# A nanobody against thioredoxin

Our target is thioredoxin from Enterobacterales: MAEMKDYSENNFHEVEWEEGISVVRFHAPWCPPCRSSSDVFEKFAEGLDASVHAGRVNTDTAPALAVRYEIWGLPTVIMFRDGQEVKRINGVKSLSVYRNAFEKI

Our starting nanobody, numbered sequentially along the chain: QVQLQESGGGLEQPGGSLRLSCATSGVTSNIYAAGWYRQAPGKQRELVATFFMRDIAVYADFVEGRFTISRDNAKNTVYLQMNGLRPEDTAVYYCHAVDISDGDFGADQYWGQGTQVTVSS

Folding the sequences together gives this model.
Amino acid sequence: MAEMKDYSENNFHEVEWEEGISVVRFHAPWCPPCRSSSDVFEKFAEGLDASVHAGRVNTDTAPALAVRYEIWGLPTVIMFRDGQEVKRINGVKSLSVYRNAFEKI
Amino acid sequence: QVQLQESGGGLEQPGGSLRLSCATSGVTSNIYAAGWYRQAPGKQRELVATFFMRDIAVYADFVEGRFTISRDNAKNTVYLQMNGLRPEDTAVYYCHAVDISDGDFGADQYWGQGTQVTVSS
């Protein structure tokens, strides 16, 4: 199972500079949709192979990342392949939406 | 309807200064993000500077401390003070805003028509 990591500006190079697949959720503590939907993303991540990097970014503590990836709404999930954004899912979505998007990357 | 109106562009010499203004109208809720992008001919639009989450200023690396974003909430206006201008700063500068609408956080984005900044070579 993929282990959920907390990314910030200091360690996001682990997503951007490495080969493989990463799934990253952008969120904030003050964001009610983020709080109500965190369990769905965690369940999605638990179902991923251990080779997939799963993590989250708190936009309050990493604003430069939020602006770099143009995170204008929360939550937002971005899927990366070999350090490049290949899929973006805005807003609160069901588990099947995340799984279907992941299968197509 | 939310509208953004840029002004303050023009022709300047290298090392010169310009101040861009972006007046907003029609906003019924708080602006979540407001700032500036630019686009030079043949290039993709790129961030210059923005306020994120109302009060966190974020700058592109190429700004290198030369530009300062500010705002006057009483006038609903965001400013970009541009100092140390270089020929590579030549571009159309666009005001960008994100409004928080009922029921959807950060869903509505708005763009101005653009104001030309030209720095002679």

Every structure and every change in binding here is predicted, not measured.

## CDR2 and the contacts around target Trp72

We begin with the nanobody's methionine 53 to tyrosine, where the methionine rests against target Trp30. Binding holds steady, per the model. The tyrosine also reaches target Asp60, to no evident benefit, so we keep the parent sequence.

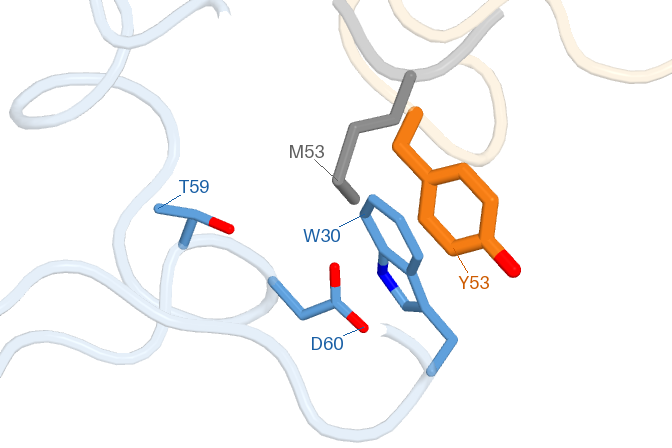
Methionine 53 to tyrosine near target Trp30, Thr59 and Asp60, with the old side chain gray, the new orange and the target blue. Throughout, dashed lines are the polar contacts of just the one model drawn; the text follows the consensus of the predictions, so the two can differ.

Next come isoleucine 56 to leucine, valine 58 to isoleucine and phenylalanine 105 to isoleucine. Ile56 touches target Pro63, Val58 target Pro63 and Val67, and Phe105 target Trp30 and Leu74. Against the parent sequence, predicted binding is equivalent. Ile58 loses target Pro63 while Ile105 adds target Cys31, plausibly an even hydrophobic trade. We leave these behind.

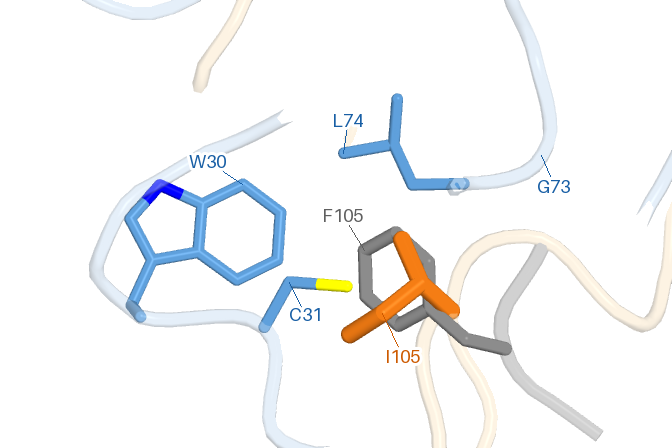
Phenylalanine 105 to isoleucine near target Trp30, Cys31 and Leu74.

Now take histidine 96 to tyrosine and valine 98 to isoleucine, both at residues lying against target Trp72. Applied to the parent sequence, they are predicted to disfavor binding. No reliable pose emerges; perhaps the larger side chains crowd the tryptophan.

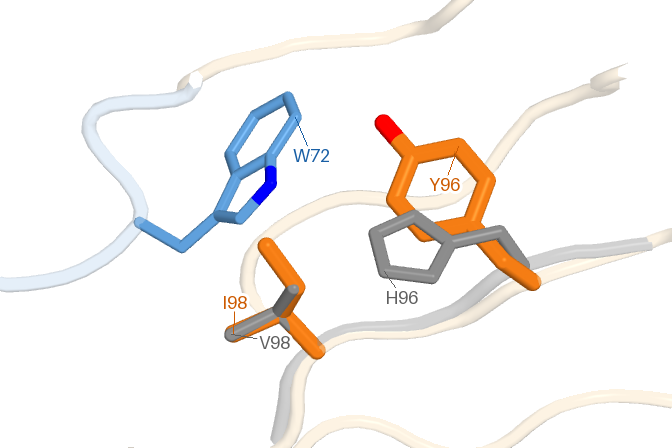
Histidine 96 to tyrosine and valine 98 to isoleucine beside target Trp72.

We try valine 58 to phenylalanine with glutamine 109 to valine. Val58 covers target Pro63 and Val67, and Gln109 meets target Trp72. Modelled binding drops. With the pose uncertain, either the bulky ring or the lost glutamine could be responsible.

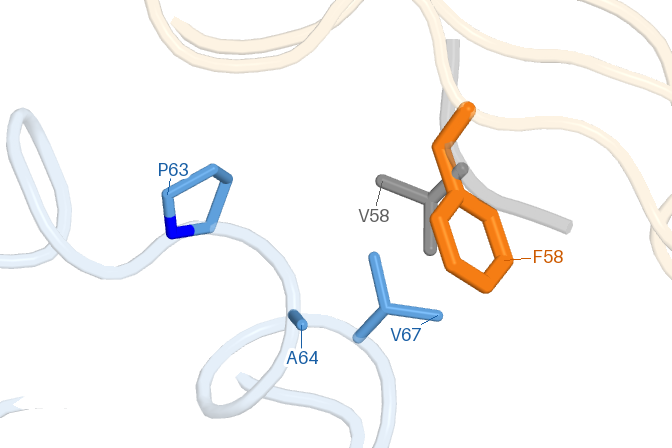
Valine 58 to phenylalanine near target Pro63, Ala64 and Val67.

Consider phenylalanine 52 to leucine with valine 98 to methionine. Phe52 spans target Thr59, Pro63, Ala66, Val67 and Trp72, and Val98 shares that tryptophan. This mutant is predicted to bind more weakly than its parent. Again we have no dependable pose, though leucine may be too small for so broad a patch.

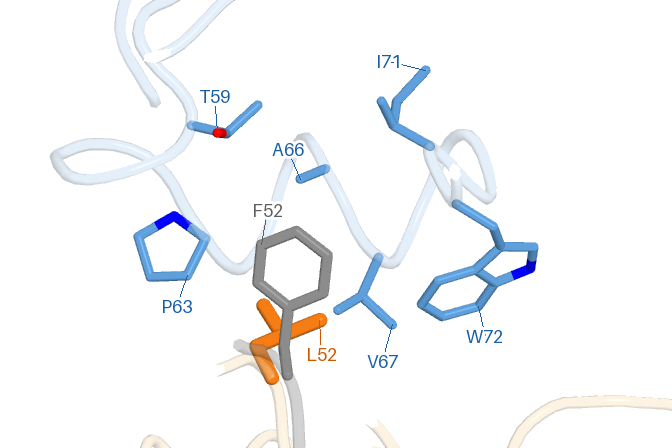
Phenylalanine 52 to leucine among target Pro63, Ala66, Val67 and Trp72.

## CDR3 and the target's loops

Our next mutation is aspartate 104 to tyrosine, at a residue with no stable target contact. The model says it favors binding. The ring lies against target Cys31 and Pro32, and its backbone hydrogen-bonds to that of target Leu74. Burying nonpolar surface and pairing backbones probably both help. This becomes the parent sequence.

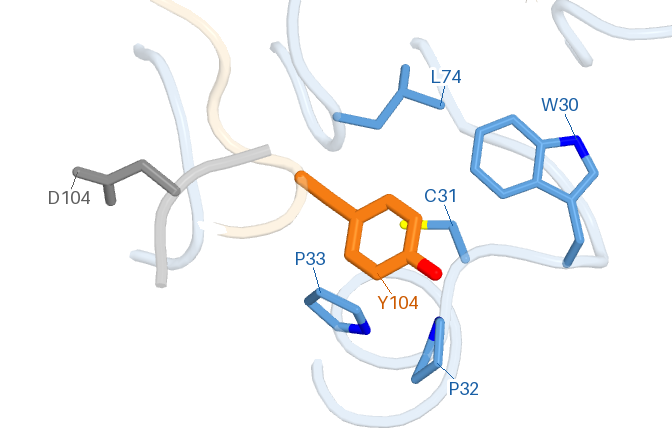
Aspartate 104 to tyrosine near target Cys31, Pro32 and Leu74.

We try phenylalanine 52 to leucine again, with phenylalanine 105 to tryptophan. Phe52 covers its broad patch, while Phe105 now touches target Gly91. Predicted binding falls. Trp105 takes up target Trp30, Pro32, Pro33 and the Leu74 backbone bond, and Tyr104 moves to target Asn90 and Gly91. Leu52 loses target Thr59 and Ala66, which may be the cost.

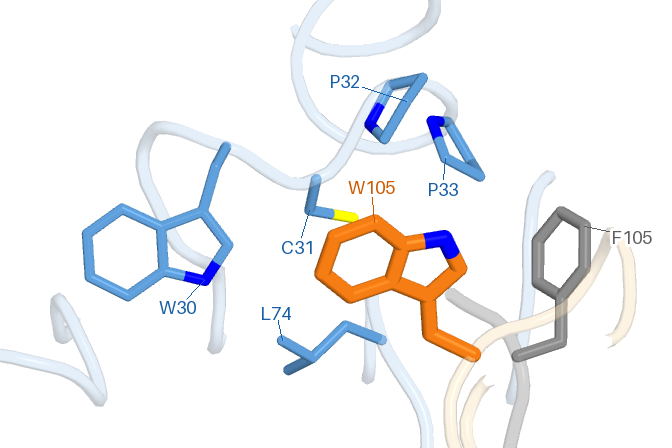
Phenylalanine 105 to tryptophan near target Trp30, Pro32, Pro33 and Leu74.

Now for isoleucine 31 to phenylalanine and alanine 107 to glycine. Ile31 has no lasting contact, and Ala107 grazes target Trp72. Compared with the parent sequence, computed binding is stronger. Phe31 makes no lasting contact either, but Gly107 forms a backbone-to-backbone hydrogen bond with target Trp72. Glycine may let the loop approach more closely, though we cannot separate the mutations. We keep both.

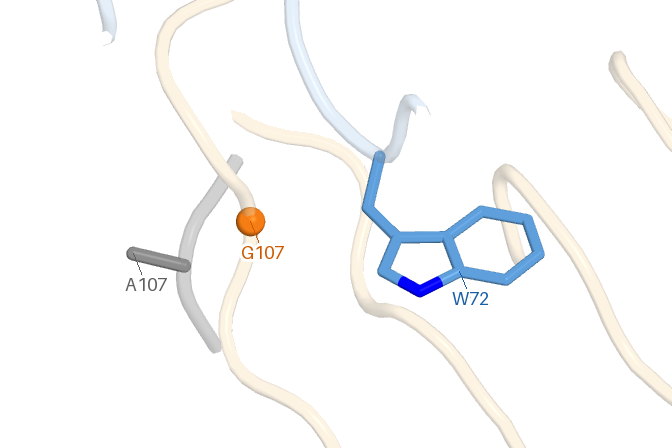
Alanine 107 to glycine beside target Trp72.

## The patch beside target Pro63

Here we combine phenylalanine 52 to tyrosine, tyrosine 104 to serine and glycine 106 to threonine. Phe52 sits as before, and Gly106 skims target Trp72 and Gly73. Tyr104 touches target Trp30, Cys31 and Pro32 and bonds to the Leu74 backbone. Together, the mutations favor binding in the model.

Tyr52 keeps most of the ring's packing and hydrogen-bonds to the backbone of target Ile71. Ser104 and Thr106 only brush the target, but Phe105 gains target Trp30 and now holds the Leu74 bond. Framework Tyr37 also bonds to target Glu70. The credit is uncertain, and we carry all three forward.

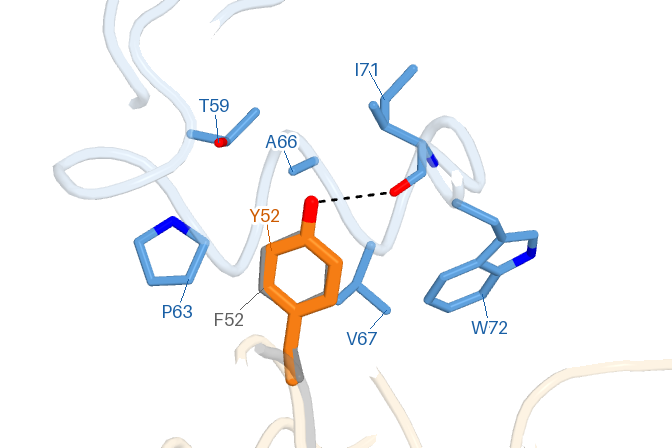
Phenylalanine 52 to tyrosine near target Pro63, Val67, Ile71 and Trp72.

We try tyrosine 52 to isoleucine, valine 98 to phenylalanine and glutamine 109 to methionine. All three original residues touch target Trp72, with Tyr52 also bonding to target Ile71. Binding drops sharply, per the model. No trustworthy pose remains, perhaps because so much of the tryptophan's surroundings changes at once.

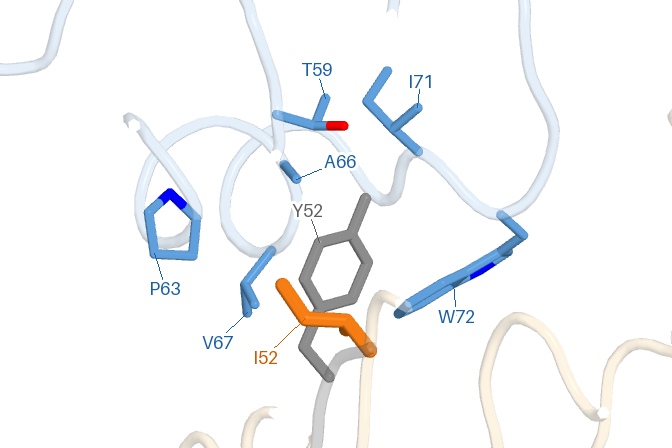
Tyrosine 52 to isoleucine near target Pro63, Ile71 and Trp72.

What about tyrosine 52 to leucine alone, at that same contact with the target's helix and loop? Against the parent sequence, predicted binding is weaker. Leucine keeps only target Pro63, losing the other packing and the hydrogen bond. This isolates position 52 and suggests that it needs an aromatic ring's reach.

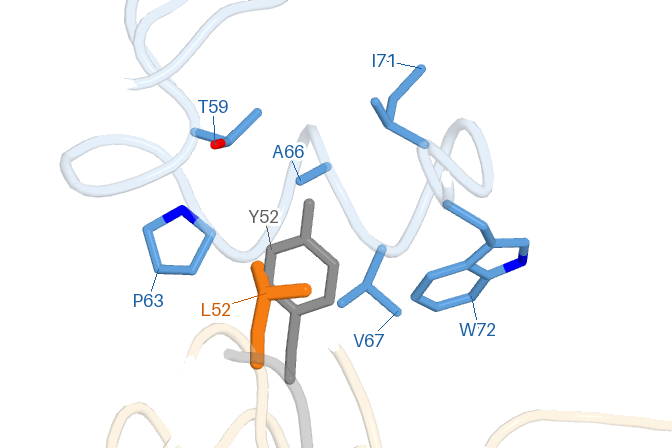
Tyrosine 52 to leucine near target Pro63, Ala66, Val67, Ile71 and Trp72.

Next are methionine 53 to tyrosine and isoleucine 56 to lysine. Met53 now touches target Thr59 and Asp60, and Ile56 target Pro63. The pair is predicted to be binding-neutral. Tyr53 switches to target Trp30, while Lys56 still meets the proline, presumably through its hydrocarbon stem. The parent sequence stays.

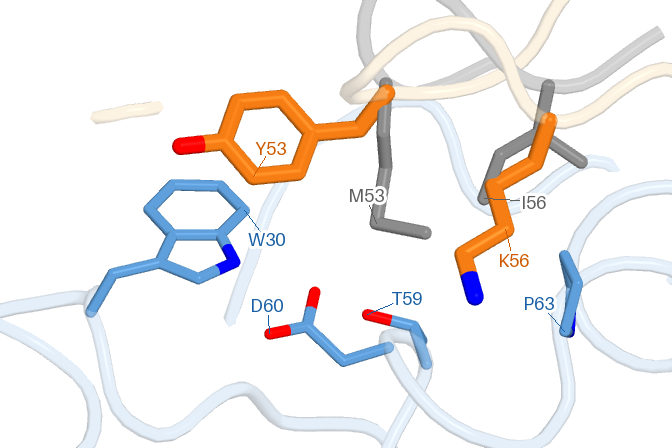
Methionine 53 to tyrosine and isoleucine 56 to lysine near target Trp30, Asp60 and Pro63.

## Between target Trp30 and Trp72

We try tyrosine 32 to alanine with glycine 107 to histidine. Tyr32 contacts both target tryptophans, and Gly107 now just grazes target Trp72 and Gly73. Modelled binding holds steady. Both new residues touch target Trp72, and the pose shifts, which may be how the histidine finds room. We adopt neither.

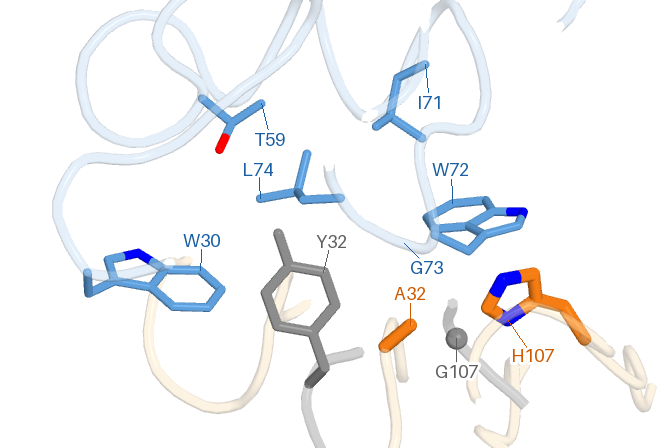
Tyrosine 32 to alanine and glycine 107 to histidine near target Trp30 and Trp72.

Now take isoleucine 56 to leucine, at target Pro63, with glycine 107 to proline, beside target Trp72 and Gly73. This mutant is predicted to be far weaker than its parent. Both residues pack against those same partners, but Phe105 loses its bond to target Leu74, and Tyr37 its bond to target Glu70. Proline's rigid backbone may distort CDR3.

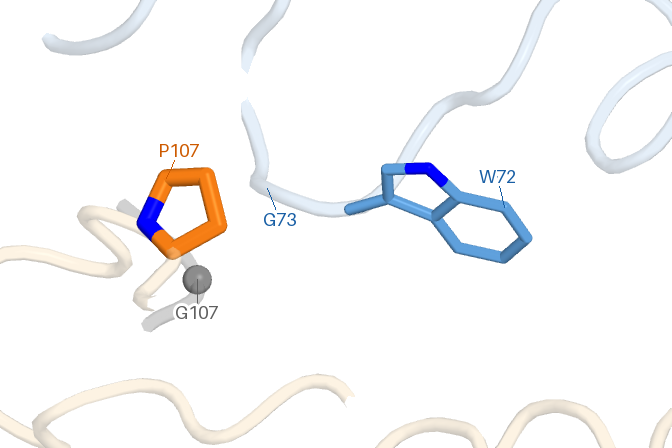
Glycine 107 to proline beside target Trp72 and Gly73.

Then come serine 104 to glycine, glycine 107 to alanine and glutamine 109 to serine. Ser104 brushes target Pro33 and Leu74, Gly107 grazes target Trp72, and Gln109 packs against it. The combination strongly disfavors binding in the model. Ala107 touches the tryptophan, but positions 104 and 109 lose contact and the bond to target Leu74 disappears again. The loop's seating probably suffers.

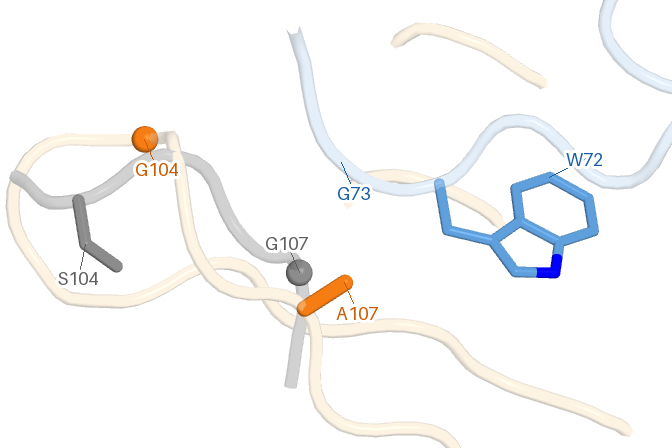
Serine 104 to glycine and glycine 107 to alanine, with target Trp72 and Gly73.

We try tyrosine 32 to glutamine and methionine 53 to asparagine. Tyr32 lies on both target tryptophans, and Met53 on target Thr59 and Asp60. Predicted binding rises. Gln32 makes only glancing contact, while Asn53 packs against target Trp30 and hydrogen-bonds to target Asp60 and to Thr59, including its backbone. Gln109 gains a bond to target Trp72, though Tyr37 loses target Glu70. An amide probably suits the polar spot better than methionine, but the pair shares the credit. This is our new parent sequence.

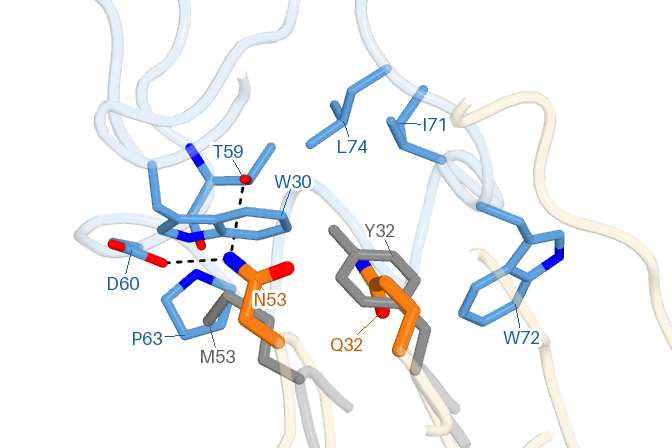
Tyrosine 32 to glutamine and methionine 53 to asparagine near target Trp30, Thr59, Asp60 and Trp72.

Consider glycine 107 to valine alone, where the glycine skims target Trp72 and Gly73. Relative to the parent sequence, computed binding is weaker. Valine packs against the tryptophan, yet Asn53 loses its bonds to target Thr59. The branched side chain may nudge the nanobody out of position.

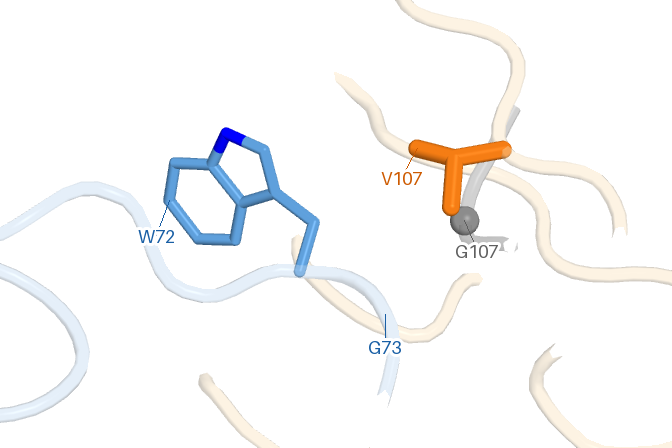
Glycine 107 to valine beside target Trp72 and Gly73.

Next we have isoleucine 100 to leucine and phenylalanine 105 to tryptophan. Both residues touch target Trp30, and Phe105 also covers target Cys31, Pro32 and Pro33 and bonds to Leu74. The model finds the pair binding-neutral. All these contacts persist, suggesting that similar side chains serve equally well. We retain the parent sequence.

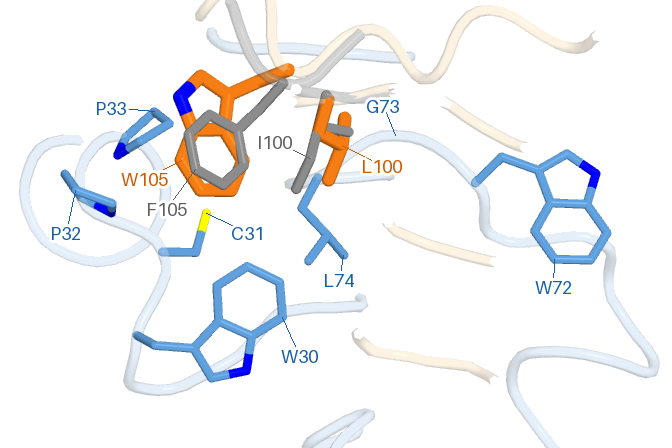
Isoleucine 100 to leucine and phenylalanine 105 to tryptophan near target Trp30, Cys31, Pro32 and Pro33.

We try isoleucine 56 to leucine with threonine 106 to aspartate. Ile56 contacts target Asp60 and Pro63, and Thr106 grazes target Gly73. Binding drops, per the model. The contacts are unchanged and do not explain why.

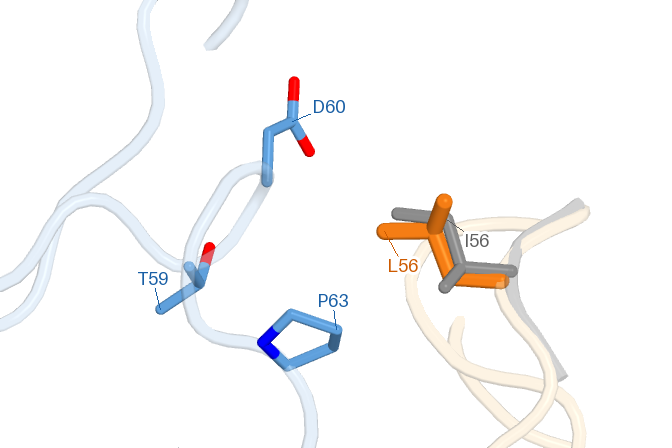
Isoleucine 56 to leucine near target Thr59, Asp60 and Pro63.

## The whole interface

Our best design carries Phe31, Gln32, Tyr52, Asn53, Ser104, Thr106 and Gly107. Its modelled interface is confident, and its predicted binding is far stronger than at the start.

Here is its sequence: QVQLQESGGGLEQPGGSLRLSCATSGVTSNFQAAGWYRQAPGKQRELVATFYNRDIAVYADFVEGRFTISRDNAKNTVYLQMNGLRPEDTAVYYCHAVDISDGSFTGDQYWGQGTQVTVSS

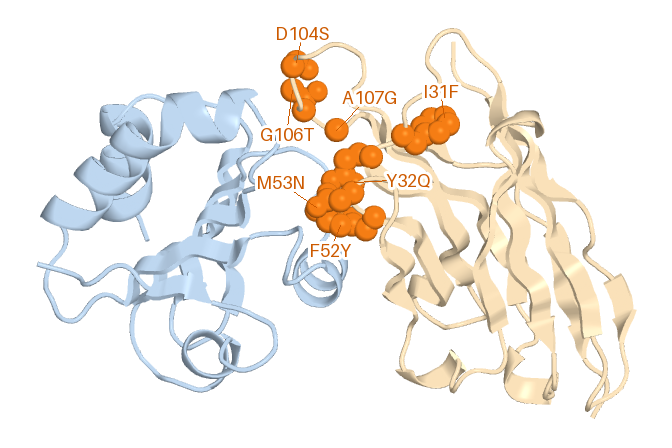
The final complex, with the target pale blue, the nanobody pale orange and the mutated side chains as orange spheres.

So what does this thioredoxin want? The predictions favor surrounding its Trp72 with the nanobody's Ala33, Tyr52, His96, Val98 and Gln109. They favor an aromatic at 52, spanning the target's Pro63 to Val67 helix, with a hydroxyl to reach its Ile71 backbone. Nanobody Leu47, Thr50, Ile56 and Val58 complete the packing on that helix.

At the target's Thr59 and Asp60, they favor a small hydrogen-bonding side chain such as Asn53. Against its Trp30 to Pro33 stretch, they favor an aliphatic residue at 100 and an aromatic at 105, whose backbone pairs with target Leu74.

Glycine is the safest choice at 107, although histidine is tolerated alongside Ala32 in a shifted pose. The predictions argue against leucine at 52 and valine at 107. From combined mutations only, they also caution against proline at 107, enlarging 96 or 98, and replacing Gln109.